# Side-chain changes in an antibody Fv against S-protein homolog 30

The starting design is an antibody Fv set against a loop of S-protein homolog 30, from Brassicaceae. All structures and binding effects here are computational predictions, not experimental measurements.

Target sequence: MLVTITCFGLNQACIKNHVVILNLLAPGRILEYHCYSNVDDLGVKRLDFNATPFTIKFHDEIPNLTKWNCILRQGPNNSMEYSYDVEVYKAGPRLIPRCGQLRAWAARIDGIYFARKYNTPLKRVLFWNK

Starting design: VH: QVQLVQSGAEVKKPGSSVKVSCKASGYTFREYPIEWVRQAPGQGLEWMGIINPKYDKADYNQRFKGRVTITADESTSTAYMELSSLRSEDTAVYYCARADLPALGALDLWGQGTLVTVSS VL: DIVMTQTPLSLSVTPGQPASISCRSSQSLLFSDGEYLLHWYLQKPGQSPQLLIYEASDRASGVPDRFSGSGSGTDFTLKISRVEAEDVGVYYCMQALQNPVTFGQGTKLEIK

Co-folded model of the target and the binder:
Amino acid sequence: MLVTITCFGLNQACIKNHVVILNLLAPGRILEYHCYSNVDDLGVKRLDFNATPFTIKFHDEIPNLTKWNCILRQGPNNSMEYSYDVEVYKAGPRLIPRCGQLRAWAARIDGIYFARKYNTPLKRVLFWNK
Amino acid sequence: QVQLVQSGAEVKKPGSSVKVSCKASGYTFREYPIEWVRQAPGQGLEWMGIINPKYDKADYNQRFKGRVTITADESTSTAYMELSSLRSEDTAVYYCARADLPALGALDLWGQGTLVTVSS
Amino acid sequence: DIVMTQTPLSLSVTPGQPASISCRSSQSLLFSDGEYLLHWYLQKPGQSPQLLIYEASDRASGVPDRFSGSGSGTDFTLKISRVEAEDVGVYYCMQALQNPVTFGQGTKLEIK
Repeated sequence: MLVTITCFGLNQACIKNHVVILNLLAPGRILEYHCYSNVDDLGVKRLDFNATPFTIKFHDEIPNLTKWNCILRQGPNNSMEYSYDVEVYKAGPRLIPRCGQLRAWAARIDGIYFARKYNTPLKRVLFWNK
Repeated sequence: QVQLVQSGAEVKKPGSSVKVSCKASGYTFREYPIEWVRQAPGQGLEWMGIINPKYDKADYNQRFKGRVTITADESTSTAYMELSSLRSEDTAVYYCARADLPALGALDLWGQGTLVTVSS
Repeated sequence: DIVMTQTPLSLSVTPGQPASISCRSSQSLLFSDGEYLLHWYLQKPGQSPQLLIYEASDRASGVPDRFSGSGSGTDFTLKISRVEAEDVGVYYCMQALQNPVTFGQGTKLEIK
């Protein structure tokens, strides 16, 4: 009988999950972001257009309870009149922790874009609130 | 090699209990939940419960809660499922399976199954 | 509980011909990250189930590309582009969104 090693979960360390925030608005436009979880609050920060993305690296602390939110704000002349409180990450269901997950979120003028895999196109999933 | 090996077949009388073991090898046992699924002869699959060994936490299908206990022993890389107050309807093959983490609970590795026969 | 309904329950296919199996859930299987938590298994005669497709559309390691999954919301389909003798067995869909985990009734695939 041939026993094969599956490619899922093969003796790999549980690598951290990543939430990535990108400012893809426009030159001169600042993204204000405020990320928090059920246990941490990272405070209000600002990201210049096309600057190095902000990244949150973490393990799920409690199965099916880890959650990250980022309040994103932008507007002309740094008015910050457009906003969204985005649930940028939620732990898997049913006592199953996640490992090595990517959650990429990009602010653009016309909305908020998302991808969960490297090298895939960002797609608009949310529209800004005023 | 990555595998789950279960204990052997058992014949039980109604009202008794059975405890099936599921020994993991070839991967880090504590990092992956183990789920238990049974299959009555000629029937489909029925989920019984899950244990996450890292947190020593289990959850059960309510139709079995009160009769089923799922445990894990990290020192032996072994999960256990105990079903009490056995009835003839509990005659089934019992499987343990590993829940995959990237695929959020896809069962990517299964034990060979343990036949439990309940008869008087 | 989320009820999973498979159709057909039995399927007889001439080798080399396609096969299609439908799975419906009583509620959306969309998880908050945008994935559908619907997995497909094959149980060959006398064997344990084996994972074929996870998250509705992704093939498990070692699964031939003649197997494909699709669907969204509550409606999911497993397709085999050209059935081979080794594909015989019972196919199950499974939702992993919430406990209790539930399976479809199974679809038995046979060769004519």

Numbering is sequential along each chain. Binder residues are marked VH or VL, and unmarked residues belong to the target.

Target R94 forms a salt bridge with VH E35, hydrogen-bonds to VL N99 and the backbone of VL A96, and touches VL V101. VH P33, I50, K57 and L101 together cover target L95, I96, P97 and C99. VL F31 and L37 lie against target P93, while VL D33 and E35 pair with nearby arginines. Each trial changes the parent sequence, meaning the best design so far.

## Trial 1: VL N99E

Modeling suggests that, upon VL N99E, the binder loses affinity for the target. Asparagine lies against R94 and hydrogen-bonds to it. Glutamate could in principle pair with that arginine, but the variant cannot be placed reliably, so its contacts are unknown. The parent sequence stays.

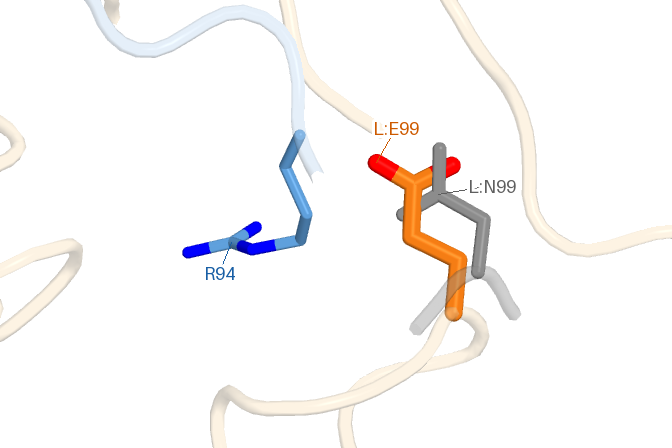
VL N99E beside target R94, with the old side chain in gray, the new one in orange and target residues in blue. The close-ups each come from a single predicted structure, whose polar contacts are dashed; the text goes by what most predictions agree on, which may be fewer bonds.

## Trial 2: VL Y54L

Carrying VL Y54L, the binder forms a weaker predicted interaction than the parent sequence does. This framework tyrosine has no consistent target contact, and the variant's placement is uncertain, so contacts do not explain the loss. The ring, which may support neighboring loops, is retained.

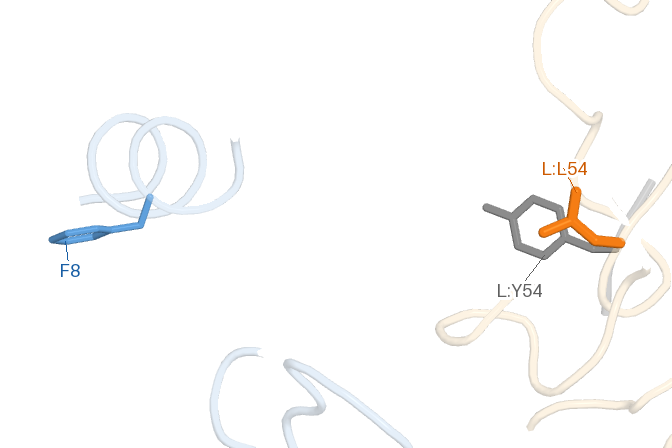
VL Y54L, shown with target F8.

## Trial 3: VH G105F

With VH G105F, the binder is predicted to hold the target far less firmly. Glycine only grazes R94 and I96, and the variant has no dependable binding geometry. A phenyl ring probably cannot fit so near the center of the interface. Glycine stays.

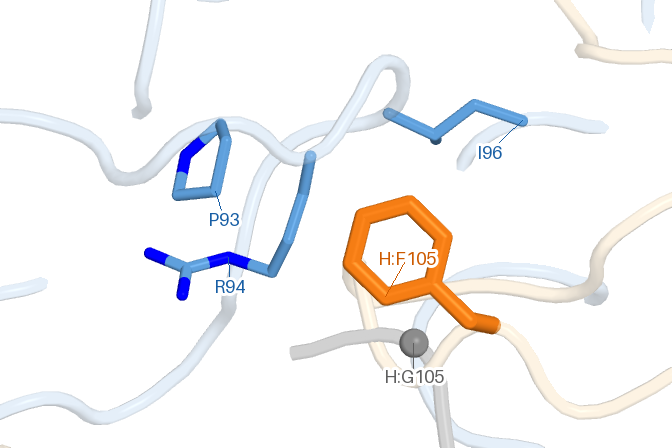
VH G105F, shown with target P93, R94 and I96.

## Trial 4: VH D100G

According to the structural model, VH D100G decreases binding. Aspartate makes only marginal contact with I96, and the variant cannot be positioned with confidence. One possibility is that flexible glycine loosens CDR-H3. The change is dropped.

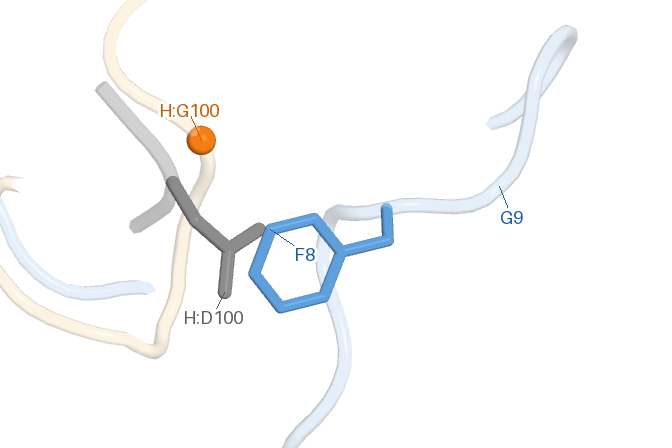
VH D100G, shown with target F8 and G9.

## Trial 5: VH L101V

VH L101V may render the binder more potent at binding than the parent sequence, the prediction indicates. Valine keeps leucine's contacts with P97 and C99, and VL S32 gains a hydrogen bond to R98. The shorter hydrophobic side chain perhaps lets the surfaces settle together better. The change is carried forward.

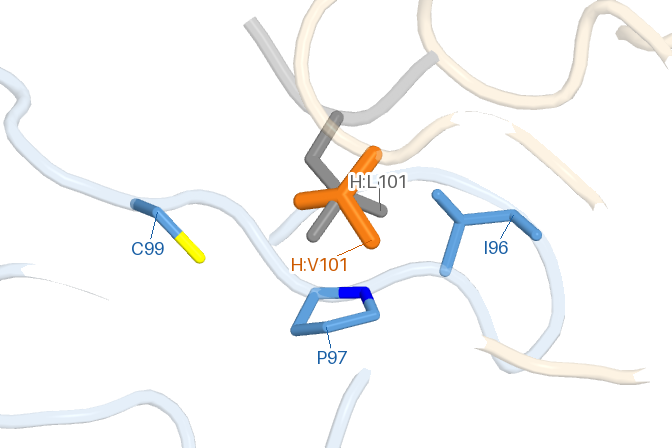
VH L101V, shown with target I96, P97 and C99.

## Trial 6: VH K54L

Modeling suggests that the binder retains its affinity upon VH K54L. Lysine merely brushes C14, leucine finds no steady partner, and VH V101 loses contact with C99. Neither side chain appears to contribute much at this position, and the parent sequence stays.

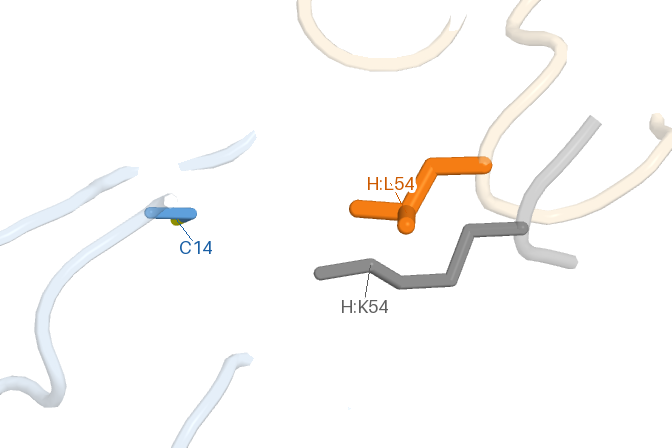
VH K54L, shown with target C14.

## Trial 7: VL N99D

Carrying VL N99D, the binder forms a weaker modeled interaction than the parent sequence does. Aspartate replaces asparagine's hydrogen bond and packing against R94 with a salt bridge, and the binder shifts. VL E35 gains a salt bridge to K117, but VH L104 loses P93, VL S32 loses R98, and VL D33 loses its salt bridge to R103. Since both acids fare worse here, the neutral amide seems better suited, and it is retained.

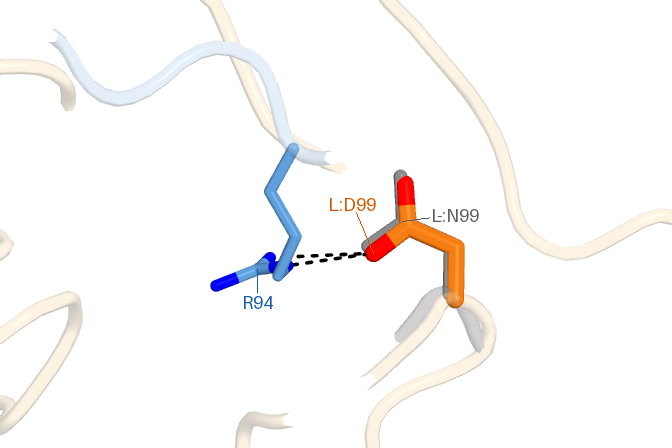
VL N99D beside target R94, with the old binder superimposed on the new pose.

## Trial 8: VH P102Y

With VH P102Y, the binder is expected to hold the target more firmly. Proline has no lasting contact. Tyrosine rests against I15, C99 and G100, hydrogen-bonds to the backbone of I15, and bonds through its own backbone to Q101. VH V101 adds a backbone-to-backbone hydrogen bond with C99. This broader contact plausibly outweighs the lost salt bridge between VL E35 and target R116. The change joins the parent sequence.

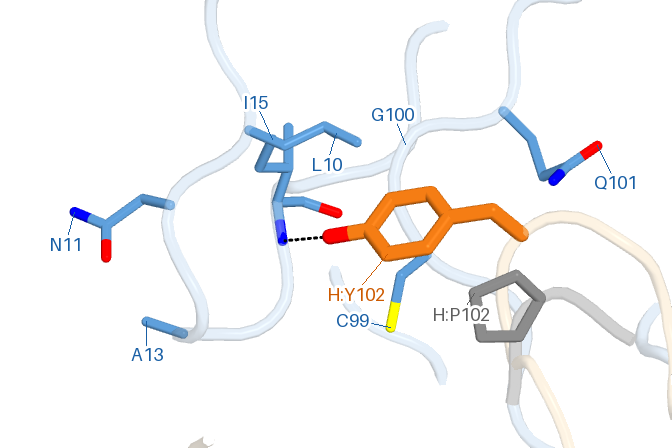
VH P102Y amid target residues including I15, C99, G100 and Q101.

## Trial 9: VH V101W

According to the structural model, VH V101W decreases binding. Tryptophan still touches P97 and C99 and also reaches A13 and C14, while VL E35 regains its salt bridge to R116. However, the backbone hydrogen bond with C99 disappears, and VH Y102 loses its hydrogen bond to I15 and its packing against C99 and G100. Bulk here seems to come at the neighbor's expense, so valine stays.

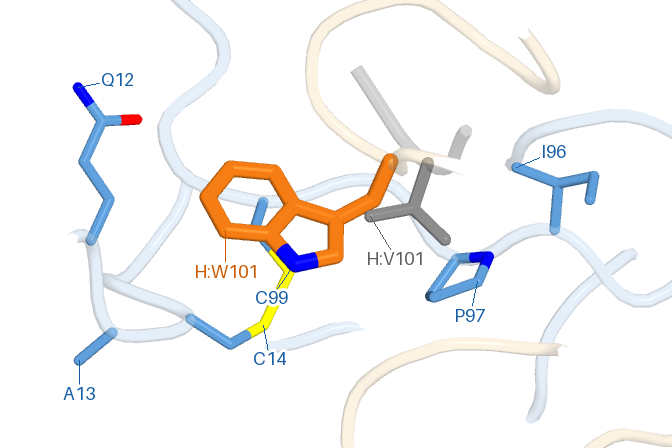
VH V101W amid target residues including A13, C14, P97 and C99.

## Trial 10: VL G34D

VL G34D is predicted to leave the binder about as potent at binding as the parent sequence. Glycine and aspartate alike only skim R116, so the added charge forms no salt bridge. VL F31 gains contact with K90, while VL D33 loses its packing against R103. The change is not kept.

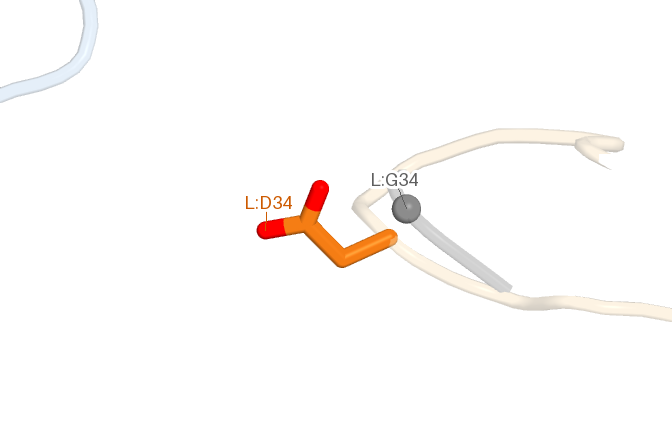
VL G34D, with no target residue near enough to be drawn.

## Trial 11: VH A58F

Modeling suggests that, upon VH A58F, the binder retains its affinity. Phenylalanine, like alanine, makes only glancing contact with L95, so its extra hydrophobic surface apparently goes unused. The parent sequence stays.

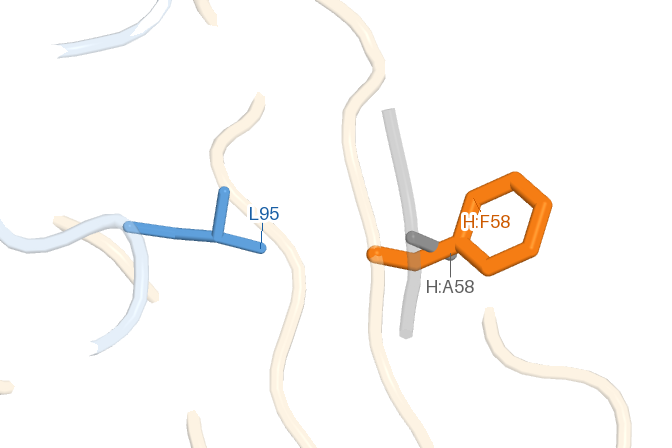
VH A58F, shown with target L95.

## Trial 12: VH A58Y

Carrying VH A58Y, the binder forms a predicted interaction that roughly matches that of the parent sequence. Tyrosine also hardly reaches L95. Elsewhere, VL E35 regains its salt bridge to R116, while VL S32 loses R98 and VL D33 loses F114. Neither aromatic ring seems to find a useful partner, and alanine remains.

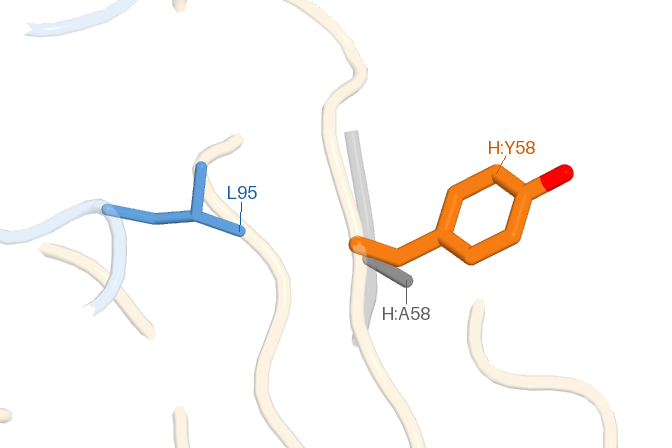
VH A58Y, shown with target L95.

## Trial 13: VL D33I

With VL D33I, the binder is computed to hold the target more firmly. Aspartate forms a salt bridge with R103, touches F114 and hydrogen-bonds through its backbone to R116. Isoleucine instead nestles against W105, F114 and V125, a hydrophobic patch on the target's strands. The backbones of VL F31 and VL G34 gain hydrogen bonds to K90 and R116 respectively, although VL S32 loses its bond to R98. Covering the patch probably repays the lost charge pair. The change is carried forward.

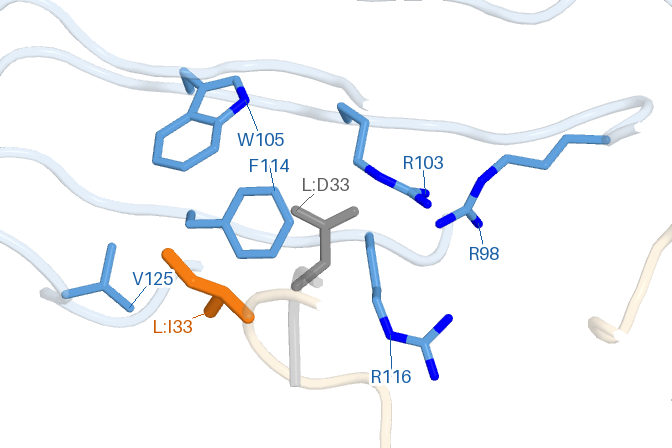
VL D33I amid target residues including R103, W105, F114 and V125.

## Trial 14: VL L37I

According to the structural model, VL L37I leaves binding essentially unaffected. Both isomers lie against P93, although VH L104 loses its own contact with that proline in the variant. Either branching pattern appears adequate, and leucine stays.

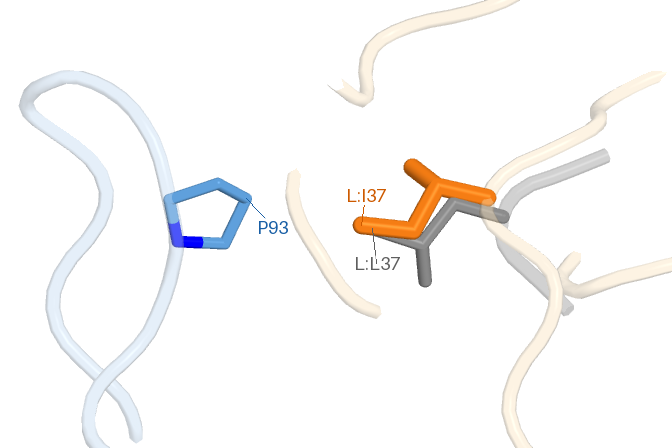
VL L37I, shown with target P93.

## Trial 15: VL A96Q

VL A96Q may leave the binder about equally potent at binding, by prediction. In the parent sequence, alanine only lightly touches P93 and R94. Glutamine lies along R94 and hydrogen-bonds to it, while VH A99 gains contact with I96 and VH L104 loses P93. The gains and the loss may offset each other, and the change is not kept.

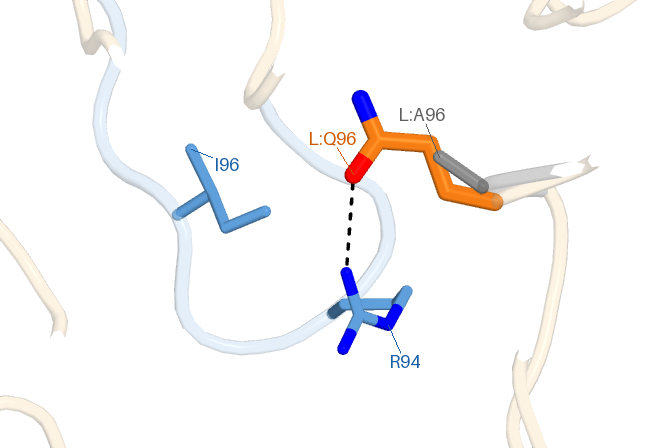
VL A96Q, shown with target R94 and I96.

## Trial 16: VL A96E

Modeling suggests that the binder keeps about the same affinity upon VL A96E. Glutamate presses against R94 and forms a salt bridge, but VL N99 loses its hydrogen bond and packing there. Again VH A99 gains I96 and VH L104 loses P93. The arginine seems to trade one partner for another, and alanine stays.

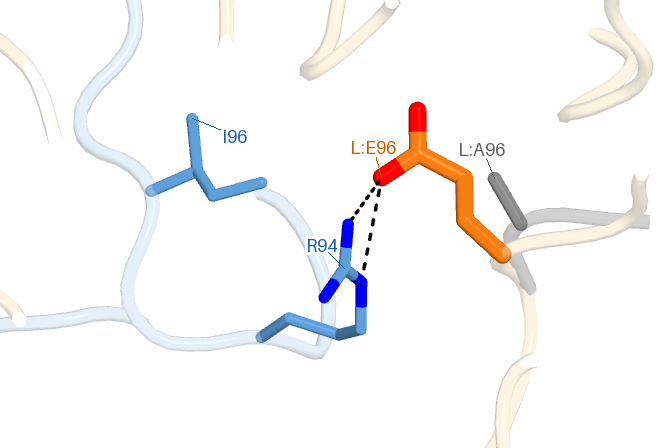
VL A96E, shown with target R94 and I96.

## The final design and what the target wants

The best design carries VH L101V+P102Y and VL D33I, and it is predicted to bind far better than the starting design.

Final design: VH: QVQLVQSGAEVKKPGSSVKVSCKASGYTFREYPIEWVRQAPGQGLEWMGIINPKYDKADYNQRFKGRVTITADESTSTAYMELSSLRSEDTAVYYCARADVYALGALDLWGQGTLVTVSS VL: DIVMTQTPLSLSVTPGQPASISCRSSQSLLFSIGEYLLHWYLQKPGQSPQLLIYEASDRASGVPDRFSGSGSGTDFTLKISRVEAEDVGVYYCMQALQNPVTFGQGTKLEIK

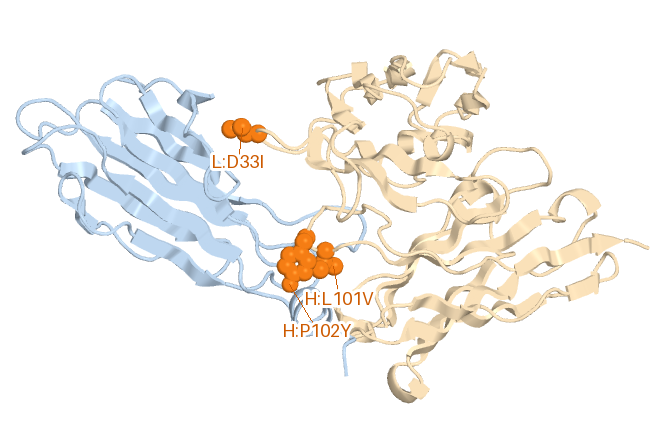
The whole final complex, with the target in pale blue, the binder in pale orange and side chains that differ from the start as orange spheres.

The predictions favor a binder centered on the target loop from P93 to C99. Target R94 is held by acidic VH E35 and neutral VL N99. Hydrophobic VH P33, VH I50, VH L104, VL F31 and VL L37 cover the surrounding loop, while VL E35, VL E55 and VL D58 meet the target's basic residues.

Around that center, the models prefer a compact hydrophobic residue at VH 101, a tyrosine at VH 102 that both packs and hydrogen-bonds, and an aliphatic side chain at VL 33 against target W105, F114 and V125. The changes tried at VH 54 and 58 and at VL 34, 37 and 96 offer no clear predicted gain, even when they add a bond to R94.

The predictions argue against large aromatic residues at VH 101 or 105, glycine in place of VH D100, leucine in place of VL Y54, and an acid at VL 99, despite the arginine beside it.